# Side-chain edits in a nanobody against a Pseudomonas DUF2511 protein

The target was a DUF2511 domain-containing protein from Pseudomonas: MRFCLMFPAVLALAGCGGEGGVTVSHAEYGEKWPFTVEKVELACQDGPPSALAKTEDGKLYALNGSARSKASQNGWLDGRLISKPNPELPGTTMDYSEISARAMKLCPSYAG

The starting binder was a 112-residue nanobody (VHH): EVQLVESGGGLVQAGGSLRLSCVASGIDISNTGLAWYRQPPGNERDWVATIDGDVTLYADSVKGRFTVSRDNAKNTLYLQMNSLEPEDTATYYCWDDDRRIWGQGTLVTVSS

The site in question combined helical target residues (G65, S66, R68, S69, A101, M104 and K105) with loop residues (D46 to P49, N64, and P108 to G112 at the end of the chain). Plausible as they may look, all the structures and binding effects here were computed, and none was measured.

Each variant carried one edit and was compared with the baseline, meaning the best design up to that point. Positions are numbered sequentially along each chain, so they will not match standard antibody numbering.

## The middle of CDR2

The V to D edit at position 55 gave a variant predicted to bind the target less avidly than the baseline, which was then the starting nanobody. Neither design settled into a trustworthy binding pose, so there were no contacts to explain the difference. The edit had put a negative charge in place of a small hydrophobic side chain in CDR2, and V55 was kept.

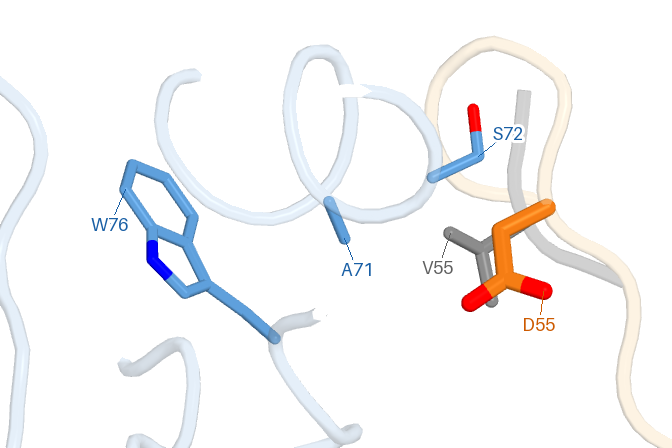
V to D at position 55 near target A71, S72 and W76, with the old binder laid onto the new pose and, as in all close-ups, the old side chain gray, the new one orange and target residues blue. In every panel, a dashed line is a polar contact in that particular model; the text counts only contacts that most of the models share.

With L to F at position 57, the nanobody performed far better than the baseline in the predictions. A well-defined pose appeared, with the new ring resting against the target's P49, M104, S109 and Y110. Proline, methionine and tyrosine all offer good surfaces for an aromatic ring, and phenylalanine is broader and more rigid than leucine. It probably filled this patch well enough to anchor the whole binder. This variant became the baseline.

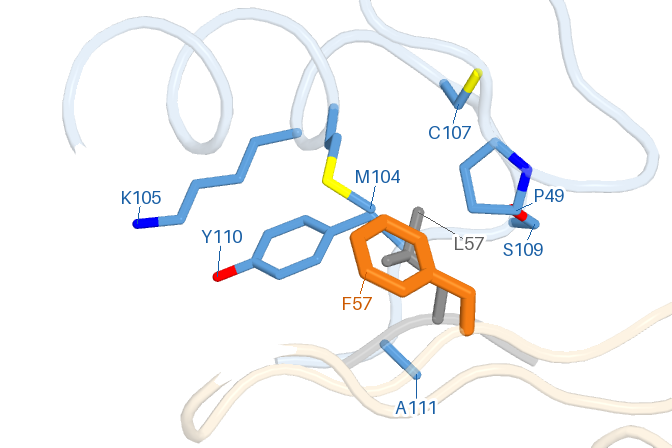
L to F at position 57, with target P49, M104, S109 and Y110 among the residues drawn.

Changing F to T at position 57 rendered the binder far less potent in the modelling. The ring's contacts with target P49, M104, S109 and Y110 gave way to an uncertain pose. Threonine is short, branched and partly polar, so it likely could not span the patch that phenylalanine had covered.

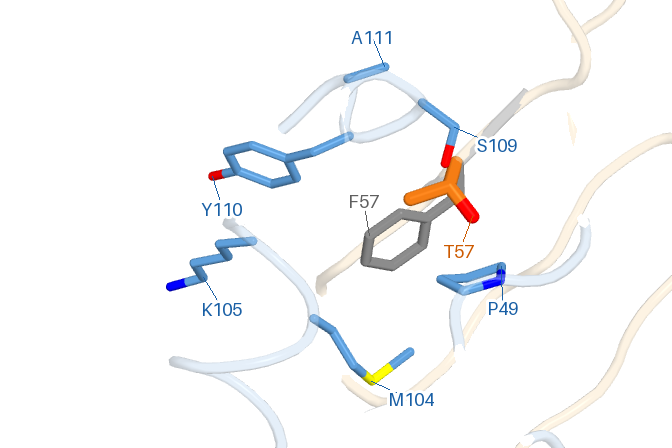
F to T at position 57, laid onto the earlier design's pose near target P49, M104, S109 and Y110.

The binder bearing Y to H at position 58 was predicted to stick to the target far worse than the baseline. In CDR2, Y58 had made a backbone-to-backbone hydrogen bond with target S109 and leaned on target A111. Histidine only grazed S109, and the binder's framework residue K63 also lost its hydrogen bond to the backbone of target P108. Histidine has the same backbone atoms as tyrosine, so the larger ring presumably helped hold them in position.

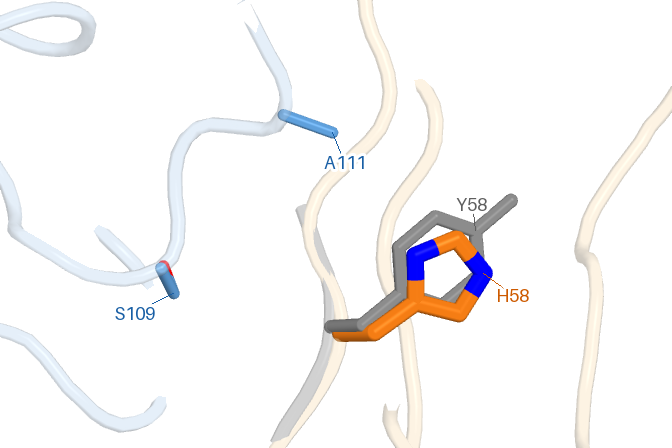
Y to H at position 58, beside target S109 and A111.

The F to Y variant at position 57 was expected to bind much less avidly than the baseline. Adding just a hydroxyl to the ring that had sat among target P49, M104, S109 and Y110 left no dependable pose. One reading is that the tip of the ring had no spare room, or that the hydroxyl would have been buried without a hydrogen-bonding partner.

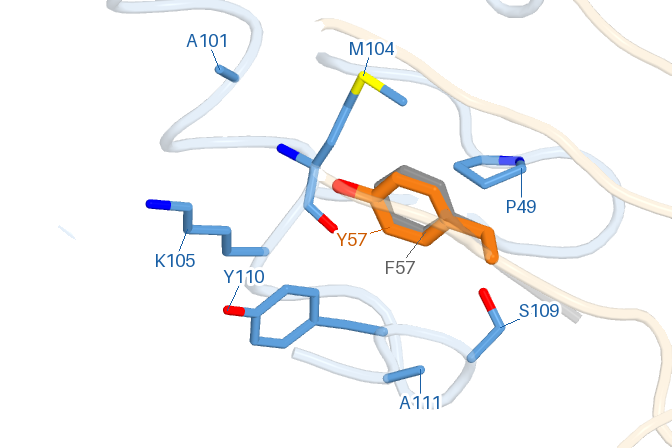
F to Y at position 57, with target P49, A101, M104 and Y110 among the residues drawn.

## The start of CDR2

The form with D to I at position 52 performed far worse than the baseline in the modelling. D52 had rested against target M104, which might suggest that a hydrophobic replacement would suit it. Instead the binder adopted a different pose, with I52 against target D78, R80 and L81. The branched isoleucine may have fitted the original site poorly or disturbed the shape of CDR2, although the contacts could not distinguish these explanations.

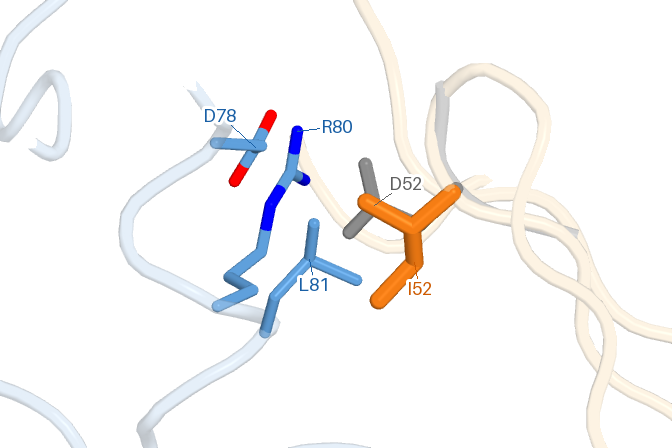
D to I at position 52 near target D78, R80 and L81, with the old binder laid onto the new pose.

Going from D to Y at position 54 was predicted to make the binder less potent than the baseline. Both side chains merely brushed target G112, so the large ring found no useful surface. The contacts did not explain the decline, though aspartate often stabilizes tight turns and may have done so here.

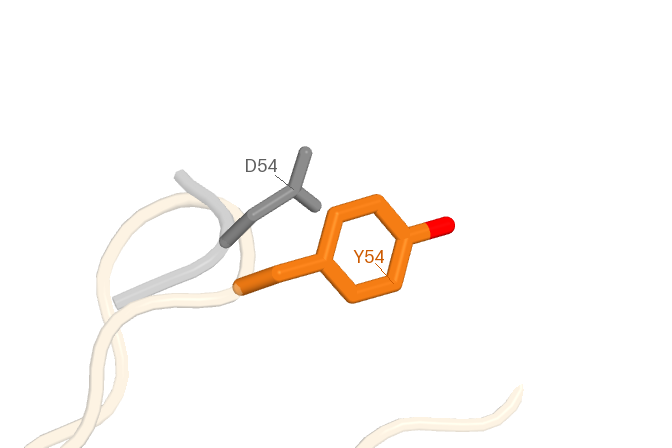
D to Y at position 54, with no target residue close enough to be drawn.

## CDR3 and the helix around target R68

The binder with R to F at position 100 was computed to stick far worse than the baseline. R100, in CDR3, had only skimmed target R68 and S69, yet the phenylalanine variant had no reliable pose. That stretch of helix is polar and probably offered little to a rigid hydrophobic ring. A residue with so little contact was still not free to become anything.

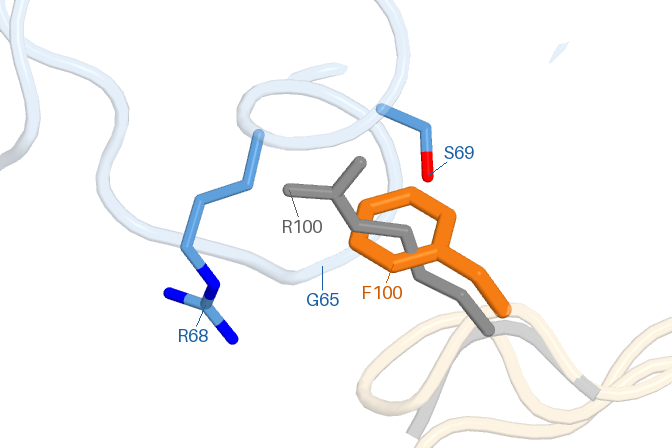
R to F at position 100, laid onto the earlier design's pose near target G65, R68 and S69.

The D to S edit at position 98 produced a variant predicted to bind less avidly than the baseline. D98 had formed a salt bridge with target R68, whereas the shorter, neutral serine hardly reached it. Losing that charge pair was the simplest explanation, and D98 stayed.

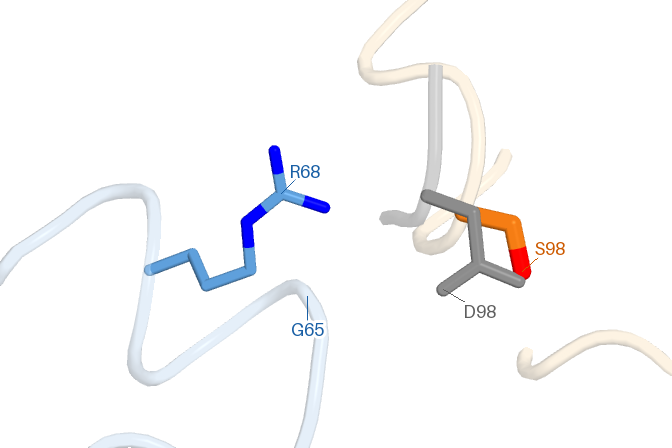
D to S at position 98, near target G65 and R68.

With R to Q at position 100, predicted performance was better than the baseline's. Where arginine had made only glancing contact with target R68 and S69, glutamine hydrogen-bonded to the backbone of target G65. It also removed a positive charge from beside R68 while staying polar, which may be why it succeeded where phenylalanine had not.

The binder's D98 lost its salt bridge to target R68 in this variant, so that pairing was evidently not indispensable. The new baseline carried F57 and Q100.

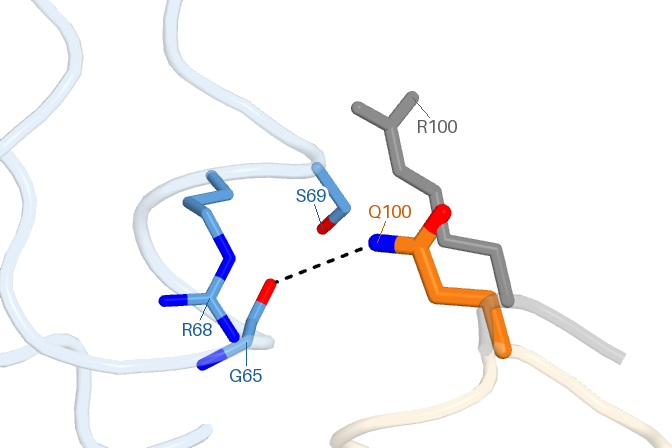
R to Q at position 100, beside target G65, R68 and S69.

The D to K edit at position 97 rendered the binder far less potent in the predictions. D97 had nestled against target G65 and S66, hydrogen-bonding to the backbone of both and making a further hydrogen bond to S66. With lysine, no convincing pose remained. A short carboxylate is well suited to accepting hydrogen bonds from backbone NH groups near the start of a helix, and a long, positive side chain cannot do that job.

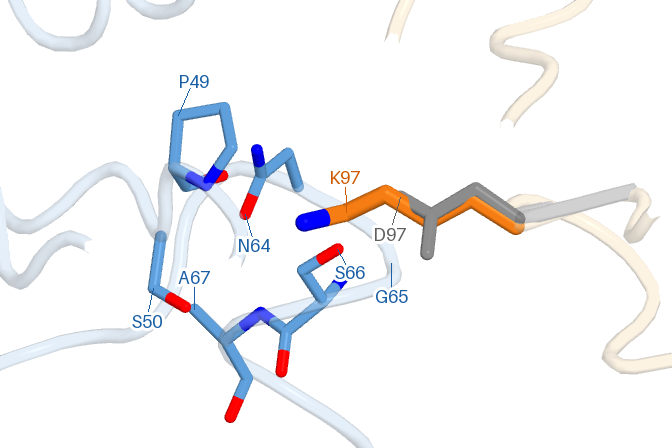
D to K at position 97, laid onto the earlier design's pose with target N64, G65 and S66 among the residues drawn.

## CDR2 between target P49 and the end of the chain

The binder bearing Y to D at position 58 was expected to stick far worse than the baseline. The backbone hydrogen bond to target S109 disappeared, and the packing on target A111 dwindled to a light touch. The losses also spread: binder D52 left target M104, binder K63 lost its bond to target P108, and binder D97 lost its bond to the backbone of target G65. Together with the histidine result, this suggested that the tyrosine helped seat the whole interface.

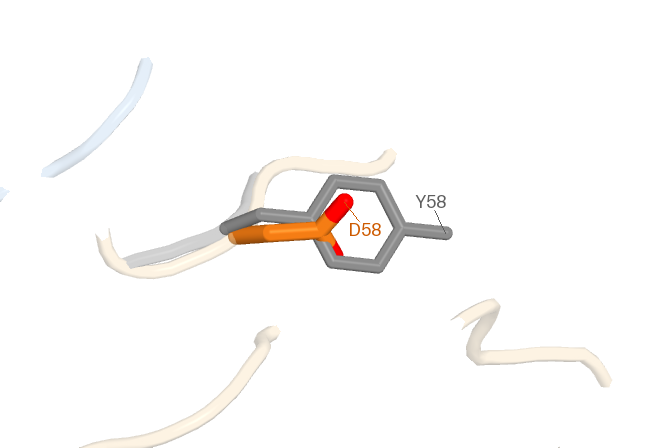
Y to D at position 58, with the old binder laid onto the new pose and no target residue close enough to be drawn.

Reverting F to L at position 57 gave a variant predicted to bind far less avidly than the baseline. The packing against target P49, M104, S109 and Y110 was replaced by an unresolved pose, even with Q100 present. Leucine was hydrophobic and tyrosine aromatic, yet neither had served, so the patch appeared to need phenylalanine's particular size and shape.

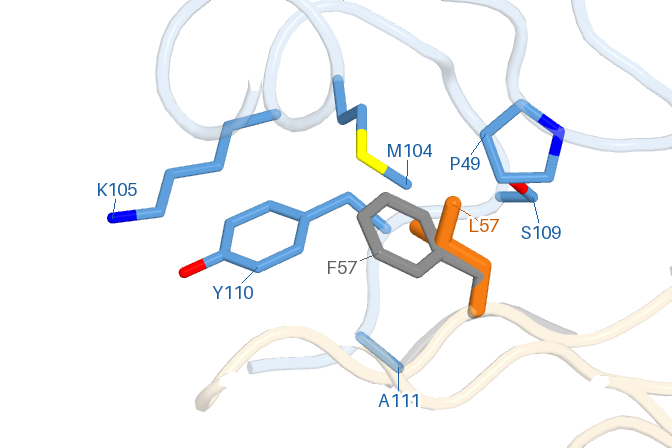
F to L at position 57, laid onto the earlier design's pose near target P49, M104, S109 and Y110.

The form with T to Y at position 50 performed far worse than the baseline in the modelling. T50 had lain against target P49, and the tyrosine variant could not be placed with confidence. Rings often stack well on proline, but the binder's W47 and F57 also converged on this one, and there was probably no room for another.

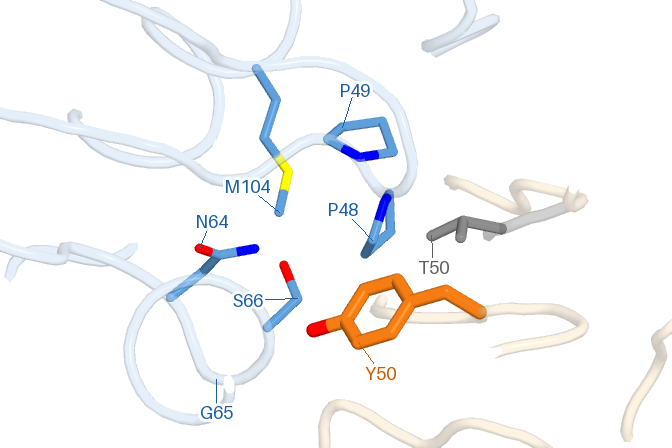
T to Y at position 50, with target P48, P49, N64 and M104 among the residues drawn.

Changing V to L at position 55 made the binder more potent in the predictions. Valine had contacted target Y110 and G112. Leucine kept Y110 and exchanged G112 for the helical residues A101 and K105. Its extra reach likely extended the hydrophobic contact next to binder F57, since the hydrocarbon stem of a lysine is a usable packing surface. That reading also fitted the earlier decline with aspartate, although that variant had lacked a clear pose. L55 joined the baseline.

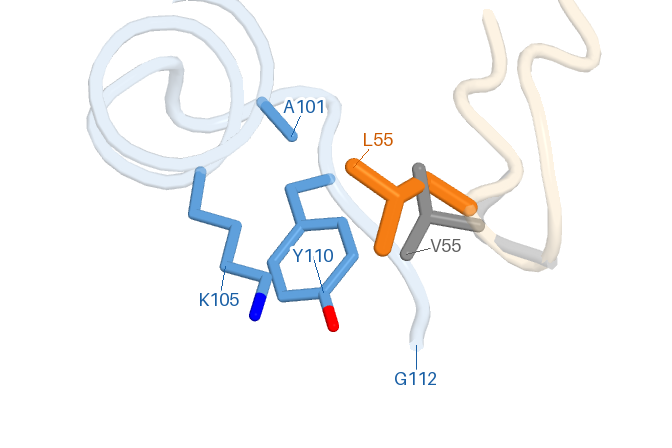
V to L at position 55, among target A101, K105, Y110 and G112.

## The edge of CDR3

The binder with Q to N at position 100 was predicted to stick about as well as the baseline. In that baseline, Q100 only lightly touched target G65, R68 and S69, and the shorter asparagine made no consistent contact. Binder D97 lost its hydrogen bonds and packing with target S66, while binder W95 gained contact with target S66 and S69, and these shifts may have offset each other.

The tie suggested that a neutral, polar side chain at position 100 mattered more than any particular hydrogen bond. Q100 was retained.

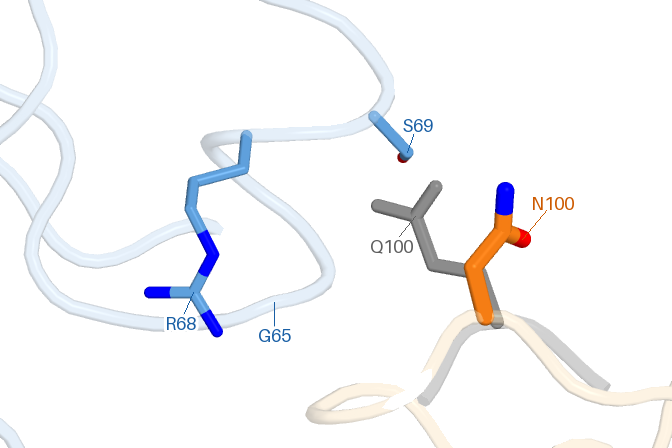
Q to N at position 100, near target G65, R68 and S69.

## The whole interface

The best design overall carried V to L at position 55, L to F at position 57 and R to Q at position 100: EVQLVESGGGLVQAGGSLRLSCVASGIDISNTGLAWYRQPPGNERDWVATIDGDLTFYADSVKGRFTVSRDNAKNTLYLQMNSLEPEDTATYYCWDDDRQIWGQGTLVTVSS

It was predicted to bind far better than the starting nanobody, with a confidently modelled interface.

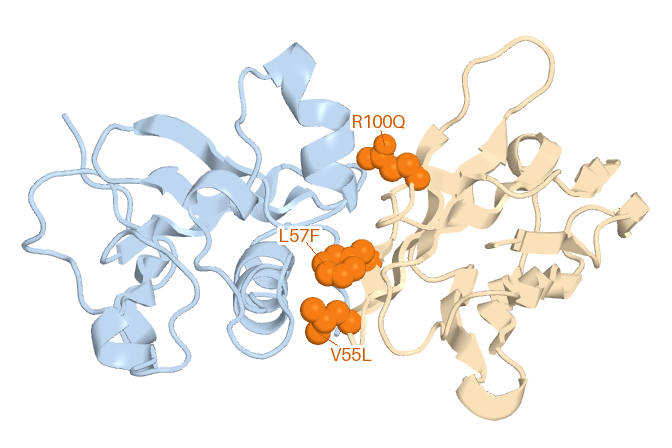
The whole final complex, with the target pale blue, the binder pale orange and the side chains that differ from the start as orange spheres.

The predictions favored a closely fitted hydrophobic core built around CDR2. Binder position 57 needed phenylalanine against target P49, M104, S109 and Y110, with leucine at 55 reaching toward target A101 and K105. A compact T50 and the D52 beside target M104 were best left alone. Framework W47, which was never varied, covered target G47 to P49 and S109.

Around that core, the modelled interface relied on backbone hydrogen bonds. Binder T56 paired with target A111, binder Y58 with target S109, and the binder's K63 reached the backbone of target P108. In CDR3, the predictions favored aspartate at 97 against target G65 and S66, and a neutral amide at 100. Aspartate was also preferred to serine at 98, though its salt bridge did not persist.

The changes to avoid, by these predictions, were leucine, threonine or tyrosine at 57, a smaller polar residue at 58, aspartate at 55, isoleucine at 52, a positive charge at 97, and bulky rings at 50, 54 or 100.